The binder covers a largely helical surface of a MerR-family DNA-binding transcriptional regulator. A broad patch of nonpolar side chains forms the middle of this surface, with charged residues and short loops around its rim. None of the binders described here has been made or assayed, so all structures and effects on binding are computed predictions.

Target sequence: MLIGEFARRAGLSQDTVRFYVRKGLLAPQSGARGGRNPYQIFSERDMSTALMIRFAQSLGMPLREIAAIASELLREGLSAEREIAIIDTQVARLEQKAAELAKLLDYLHAKRNWMARGKPGDEPRFSGDDLCLTEIATPASSRATVMATEEDQGA

Starting binder: DPDDEEAIALQRDWLRVAREALRNGDRDLAASLAGMYAFAQFFFESHLRDNPEARRLFQRFREVYRRAQ

A model of the two together, with the target as the first chain:
């Protein structure tokens, strides 16, 4: 499949797909002479790889950490204790993000209800430090969610 | 198990491409494909470690990775 359909099916931007190809994470074949510009043909293997990278990044695992785990697996393997430690780390990351998301959700419910009642009394304030959606979102969406406009409403 | 058979078929295709990358001198691609396979098996397909065909594929990926170093 071509990059447009591939990106759509993978839930990625085309720029993200091109970034994965540049990093050697995807291995599309080149279309030889279909048009004037070389084009890339993505396989079901490429789709499986792209979805796997999205999953790992959604857990908050940077690509460098993914590569380090992969290198350890291929060189030595992992002890059962090391495997559990890797999973425990990911569980802790997700628990922290879930707590941050819960705080954001509580704020939005309070603000919505305050607005619906005609803004009685003090405006609800958001006290969270980070928006957890920034860590779960694709790289292309992180800037929009980091605006943190709810924290700057006094401006 | 049809899901296991599909996973193993994808692993064979990854190995084929990784070996082609080595043959073409693209060591970074070969290492990346072996790494993604190992990572995927760890998180999604760890039960396949007991499957004899999957174990053979894993050892072949380890050899690809060593040669790509």

The starting binder has three helices. Helix 1 lies against the target's Arg45, helix 2 crosses the nonpolar patch around the target's Met52, and helix 3 meets the target's Ser71, Leu74 and Arg75. Each mutant is built on the baseline, the best design up to that point, and compared with it.

## Mutant 1: positions 34 and 58

If A34G and F58L are engineered into the binder, the target is predicted to find it a looser partner, and the baseline stands. The binder's Ala34 (helix 2) and Phe58 (helix 3) only graze the target's Leu74 and Leu73, respectively, yet the mutant cannot be placed reliably. Glycine may weaken helix 2, but neither substitution is tested alone.

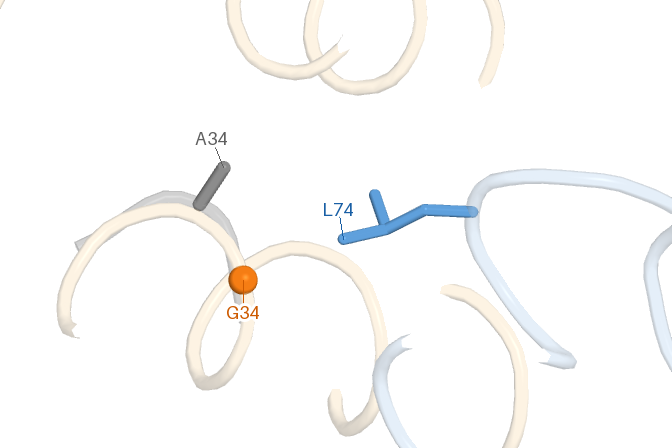
A34G near the target's Leu74, with the mutant overlaid on the earlier pose; the old side chain is gray, the new one orange and the target's residues blue. These views use one predicted model apiece and draw its polar contacts as dashes; the text counts only contacts that most of the models share.

## Mutant 2: positions 6, 17, 28 and 62

With E6R, V17A, D28L and R62K, predicted affinity is seemingly far higher, and this mutant becomes the baseline. On helix 1, Arg6 brushes the target's Glu44, a charge it complements, and the smaller Ala17 settles against the target's Arg45. The binder's Leu28 makes no lasting contact. On helix 3, Lys62 still rests on the target's Leu74 but lacks the arginine's hydrogen bonds to the backbone of Leu74 and Arg75. These modest shifts do not explain so large a gain.

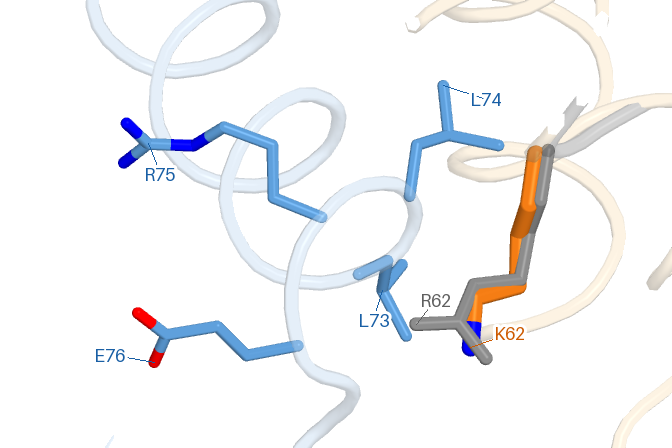
R62K beside the target's Leu73, Leu74, Arg75 and Glu76.

## Mutant 3: positions 36, 39, 42 and 61

From what the model says, combining M36F, F39Y, F42R and F61I likely diminishes binding severely, so none is retained. In the baseline, the binder's Met36 lies on the target's Thr49 and Met52, and its Phe39 on Met52, Met61 and Ile66. Its Phe42 sits among the target's Leu73, Leu78, Glu83, Ile86 and Ile87, while its Phe61 just reaches Leu74. No dependable pose emerges. Added bulk, a hydroxyl and a charge could each disturb this mostly nonpolar center.

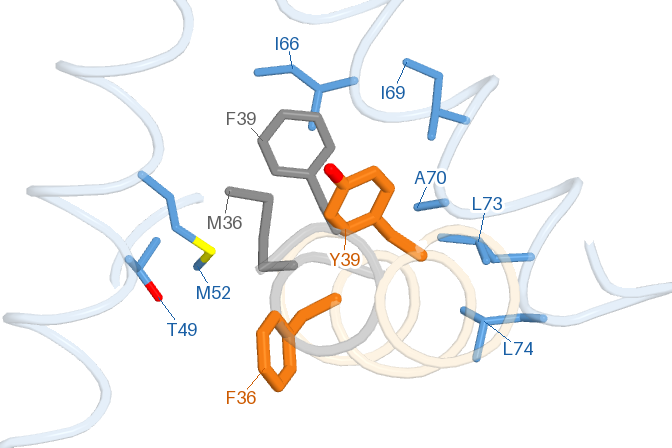
F39Y and M36F, overlaid on the earlier pose, near the target's Thr49, Met52, Ile66 and Leu73.

## Mutant 4: positions 10 and 43

In silico, the affinity of the L10H/F43M mutant declines relative to the baseline, which is kept. The binder's Leu10 rests on the target's Glu44, whereas His10 only skims Ser48, and the salt bridge from the binder's Asp13 to the target's Arg45 disappears. On helix 2, Phe43 fits among the target's Phe55, Met61, Ile87 and Gln90, but Met43 hardly reaches Ile87. Either loss could be responsible.

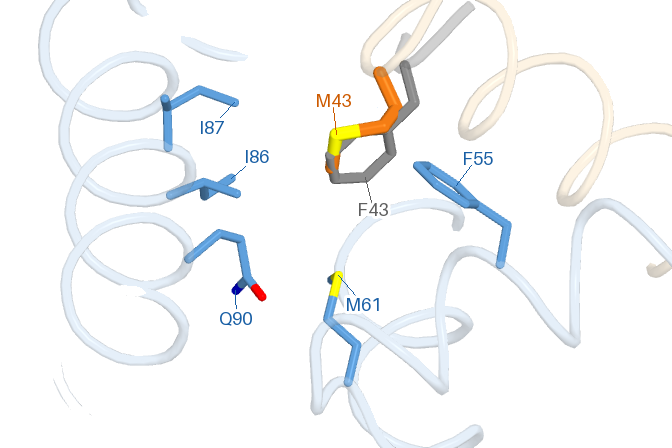
F43M among the target's Phe55, Met61, Ile86, Ile87 and Gln90.

## Mutant 5: positions 36 and 49

The M36G/R49K mutant is dropped, as it is predicted to bind far worse. Its position on the target is uncertain. Glycine removes the helix 2 side chain that covers the target's Thr49 and Met52, while lysine preserves the charge that the binder's Arg49 pairs with the target's Glu83. M36G is the more drastic change and the likelier cause, though it is not isolated.

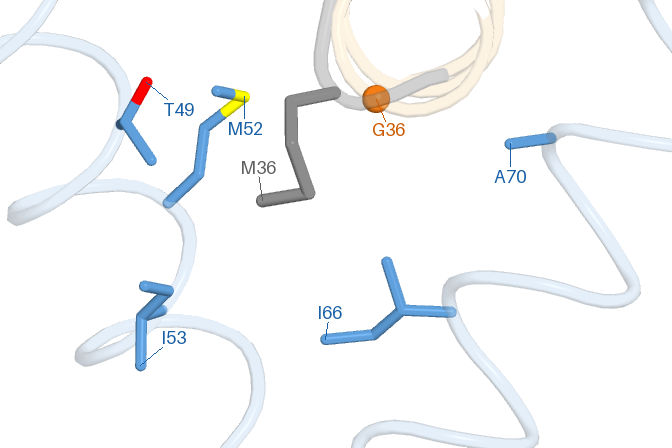
M36G, overlaid on the earlier pose, near the target's Thr49, Met52 and Ile53.

## Mutant 6: position 43

Introducing F43V is expected to give the target a much looser partner, and the binder keeps Phe43. Its ring spans the target's Phe55, Met61, Ile87 and Gln90, and with valine no convincing complex forms. Valine is short and a poor helix former. Together with the contacts lost by Met43, this suggests that the pocket needs the size and shape of a ring as well as hydrophobicity.

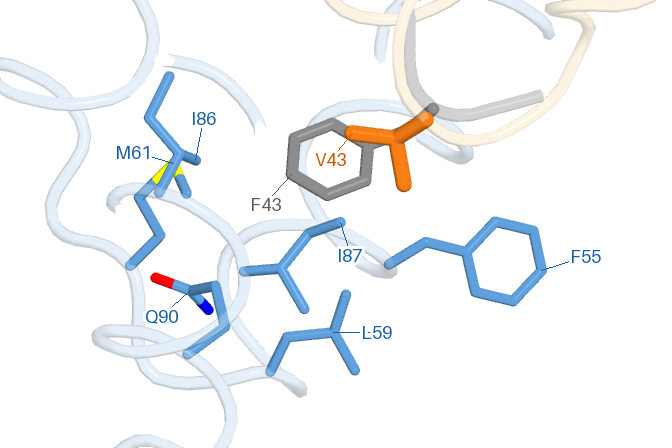
F43V with the target's Phe55, Leu59, Met61, Ile87 and Gln90.

## Mutant 7: position 58

The F58H mutant's computed affinity appears higher, making it the new baseline. The binder's Phe58 only grazes the target's Leu73 and Leu74, whereas His58 sits against Leu73. The binder's Tyr37 also gains contact with the target's Leu74, although helix 1 gives up some packing. A smaller, more polar ring may let helices 2 and 3 seat more closely at this edge.

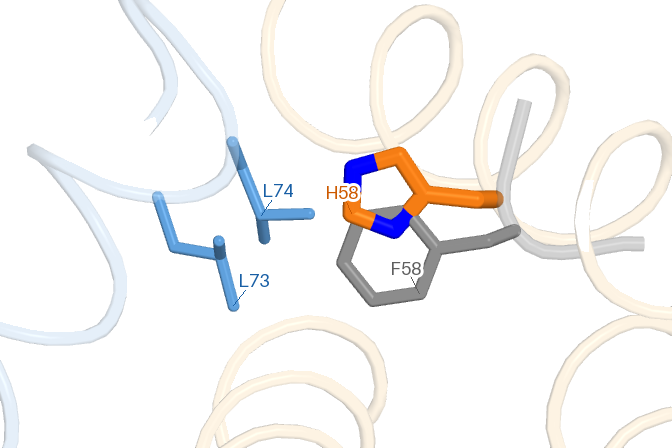
F58H beside the target's Leu73 and Leu74.

## Mutant 8: positions 13, 34, 62 and 65

According to the model, D13R, A34V, K62Q and Y65F together likely weaken binding greatly, and all are discarded. No reliable pose is found. D13R turns the salt-bridge partner of the target's Arg45 into a like charge. The other substitutions surround the target's Leu74, which the binder's Ala34 brushes and its Lys62 and Tyr65 lean on. Charge repulsion is a plausible but unproven cause.

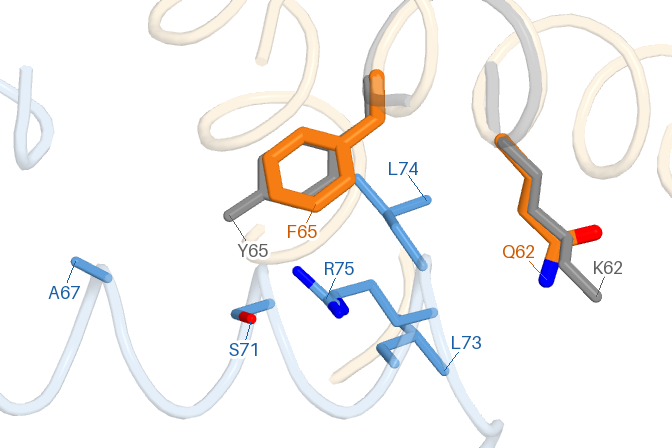
Y65F and K62Q, overlaid on the earlier pose, near the target's Ser71, Leu74 and Arg75.

## Mutant 9: position 58

In silico, H58W lowers affinity, so His58 stays. Tryptophan still lies on the target's Leu73, but the binder's Tyr37 leaves the target's Leu74 and its Phe43 leaves Leu59. Gains elsewhere, including the binder's Met36 on the target's Met52, apparently do not compensate. Like phenylalanine, the larger ring may hinder close seating.

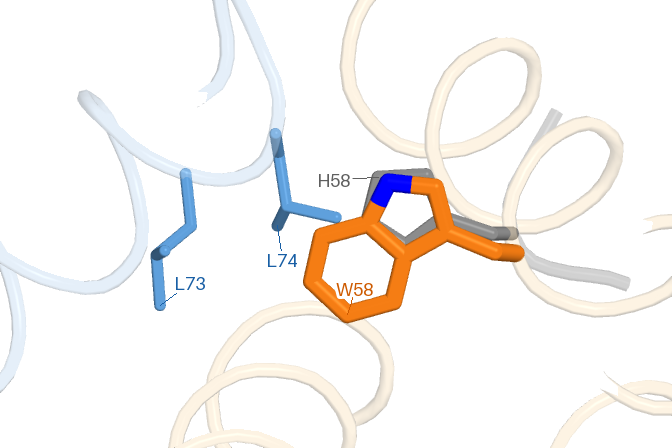
H58W beside the target's Leu73 and Leu74.

## Mutant 10: position 29

The L29Q mutant brings neither gain nor loss in predicted binding, and the baseline is unchanged. Near the start of helix 2, glutamine rests on the target's loop residue Gly24 just as leucine does. The binder's Leu28 and Ser32 pick up contacts with the target's Lys23, while its Leu10 leaves Arg45. This rim position seems to accept either a polar or a nonpolar side chain.

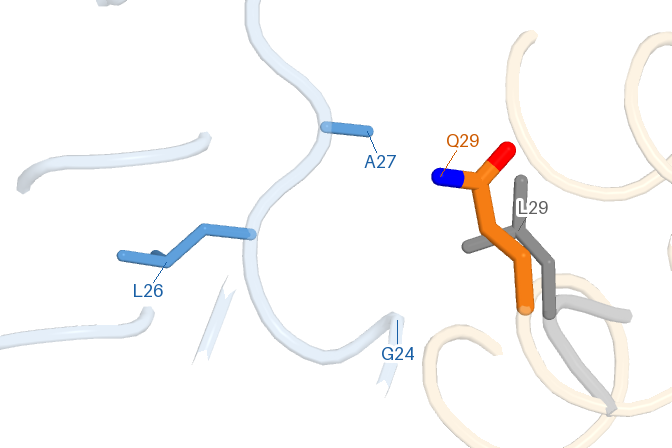
L29Q beside the target's Gly24, Leu26 and Ala27.

## Mutant 11: positions 49 and 58

With R49K and H58F installed, the target is predicted to hold the binder more loosely, and neither is adopted. The binder's Lys49 maintains the salt bridge to the target's Glu83. Its Phe58 touches the target's Leu73, but its Tyr37 again loses Leu74. Undoing the favorable F58H substitution could account for the decline, although a cost from lysine is not excluded.

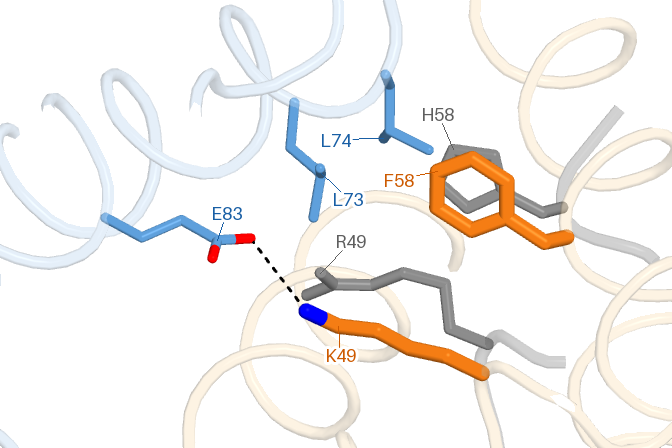
H58F and R49K with the target's Leu73, Leu74 and Glu83.

## Mutant 12: positions 10, 34, 39 and 65

Modelled affinity is seemingly far lower with L10W, A34I, F39V and Y65G, so the baseline holds. The mutant has no well-defined pose. It shrinks the binder's Phe39, which covers the target's Met52, Phe55, Ala56, Met61 and Ile66, and removes its Tyr65 ring from Ser71, Leu74 and Arg75. It also adds bulk beside the target's Arg45 and Leu74. The lost aromatic packing is a likely contributor.

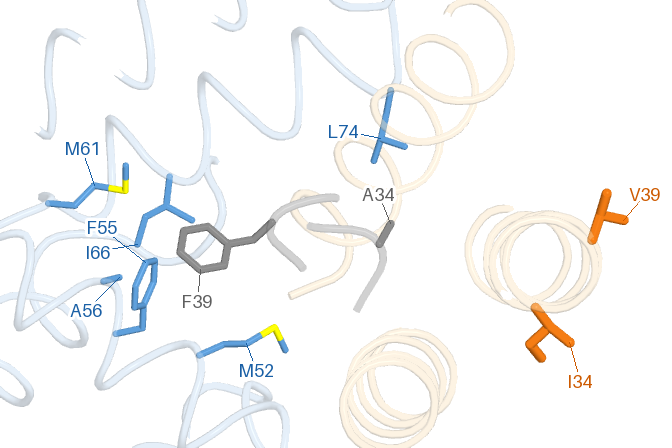
F39V and A34I, overlaid on the earlier pose, with the target's Met52, Phe55, Met61, Ile66 and Leu74.

## Mutant 13: position 65

The model indicates that Y65V likely reduces binding sharply, and tyrosine is retained. From helix 3, Tyr65 extends across the target's Ser71, Leu74 and Arg75, but valine reaches only Leu74. The binder's distant Phe43 also loses the target's Gln90. Tyrosine probably braces this side of the interface; whether its hydroxyl matters is unresolved, because Y65F came with other substitutions.

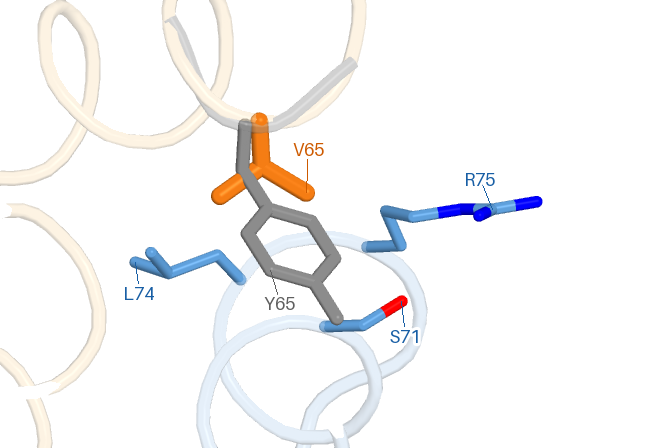
Y65V near the target's Ser71, Leu74 and Arg75, with the old binder overlaid on the new pose.

## Mutant 14: positions 35, 47, 49 and 58

In silico, G35A, H47Y, R49K and H58F bring affinity far below the baseline, and the mutant is set aside. It cannot be positioned with confidence. R49K and H58F alone cost less, which implicates the two additional helix 2 substitutions. However, the binder's Gly35 only skims the target's Ala70 and Leu74, and its His47 has no persistent contact, so the contacts leave the extra loss unexplained.

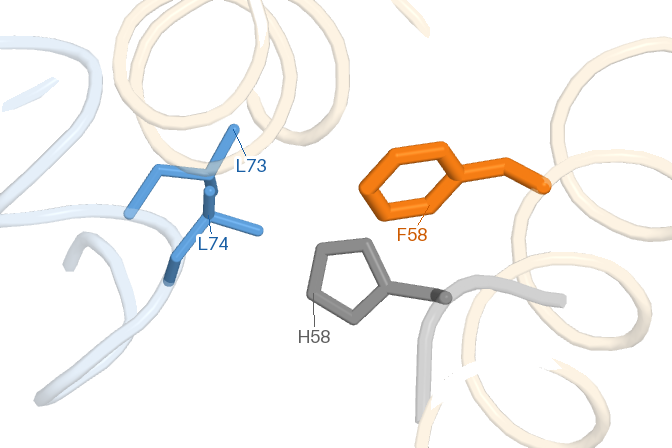
H58F, overlaid on the earlier pose, beside the target's Leu73 and Leu74.

## Mutant 15: positions 14 and 67

The W14Y/R67Q mutant is kept as the new baseline, since it is predicted to bind better. On helix 1, Trp14 lies on the target's Arg45 and Met52. Tyr14 gives up Met52 but stays on Arg45, adding hydrogen bonds to the Thr49 side chain and the backbone of Arg45 and Thr49. The binder's position 67 has no lasting target contact in either form. The new hydrogen bonds are the likeliest explanation, though W14Y is not tested alone.

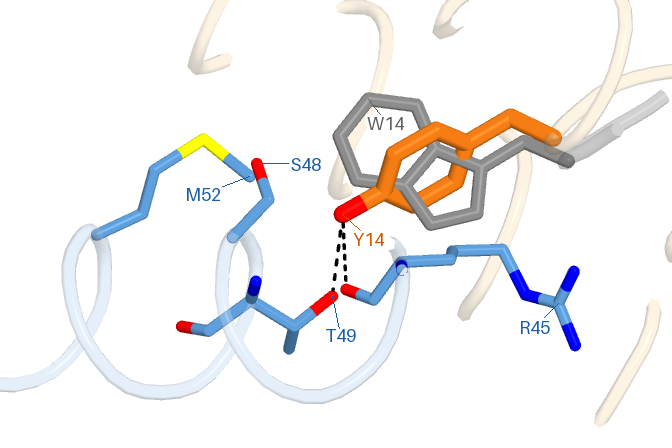
W14Y among the target's Arg45, Ser48, Thr49 and Met52.

## Mutant 16: positions 29, 32, 35 and 60

If L29Q, S32G, G35E and R60Q are introduced, the target is expected to find the binder a tighter partner, and all are carried forward. The binder's Gln29 contacts the target's Gly24 and Ala27 and hydrogen-bonds to the Leu26 backbone, while its Gly32 forfeits serine's bond to the Gly24 backbone. The binder's Glu35 reaches the target's Ala67 and Ala70, presumably through its methylene groups, and its Gln60 stays clear of the target. L29Q alone was neutral on an earlier baseline, so the gain probably depends on its companions.

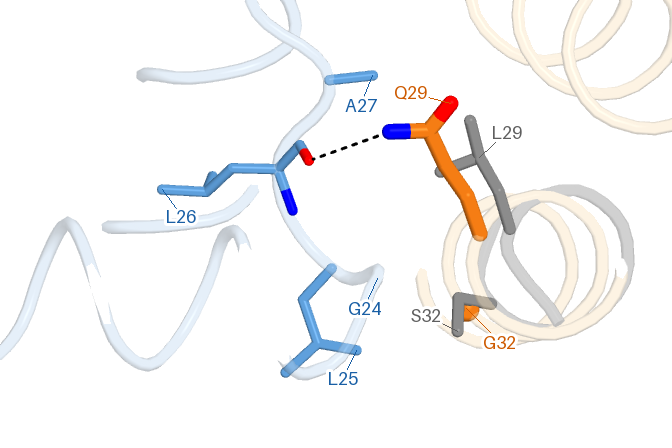
L29Q and S32G beside the target's Gly24, Leu25, Leu26 and Ala27.

## What the predictions favor

Mutant 16 is the best design overall, with a confidently modelled interface and far stronger predicted binding than the starting binder.

Final binder: DPDDERAIALQRDYLRAAREALRNGDRLQAAGLAEMYAFAQFFFESHLRDNPEARRLHQQFKEVYRQAQ

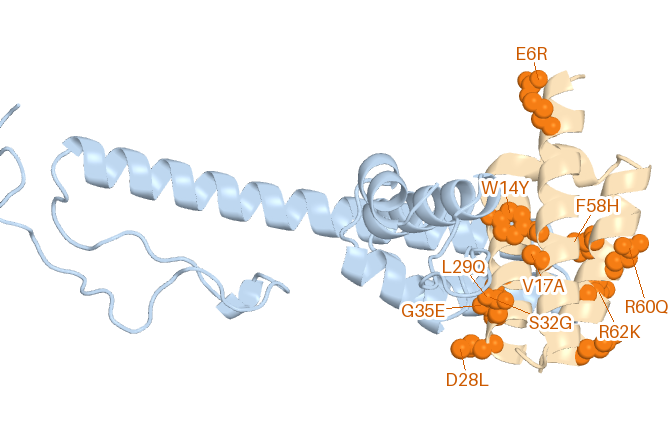
The final complex, with the target pale blue, the binder pale orange and side chains that differ from the start shown as orange spheres.

The predictions favor a nonpolar helix 2 face, with Met36, Phe39, Phe42, Phe43 and Phe44 covering the target from Met52 and Phe55 to Ile87. On helix 3 they favor a long aromatic side chain, Tyr65, over the target's Ser71, Leu74 and Arg75, and histidine over larger rings at position 58. Single substitutions directly support the binder's Phe43, His58 and Tyr65; the other preferences rest on contacts and combined substitutions.

At the rim, the favored designs use polar side chains: Asp13 paired with the target's Arg45, Tyr14 bonded to the target's Thr49, and Gln29 bonded to the backbone of the target's loop. The clearest changes to avoid are shrinking the binder's Phe43 or Tyr65 and enlarging its His58. Stripping or charging the nonpolar center, and placing a positive charge at position 13, also appear unfavorable.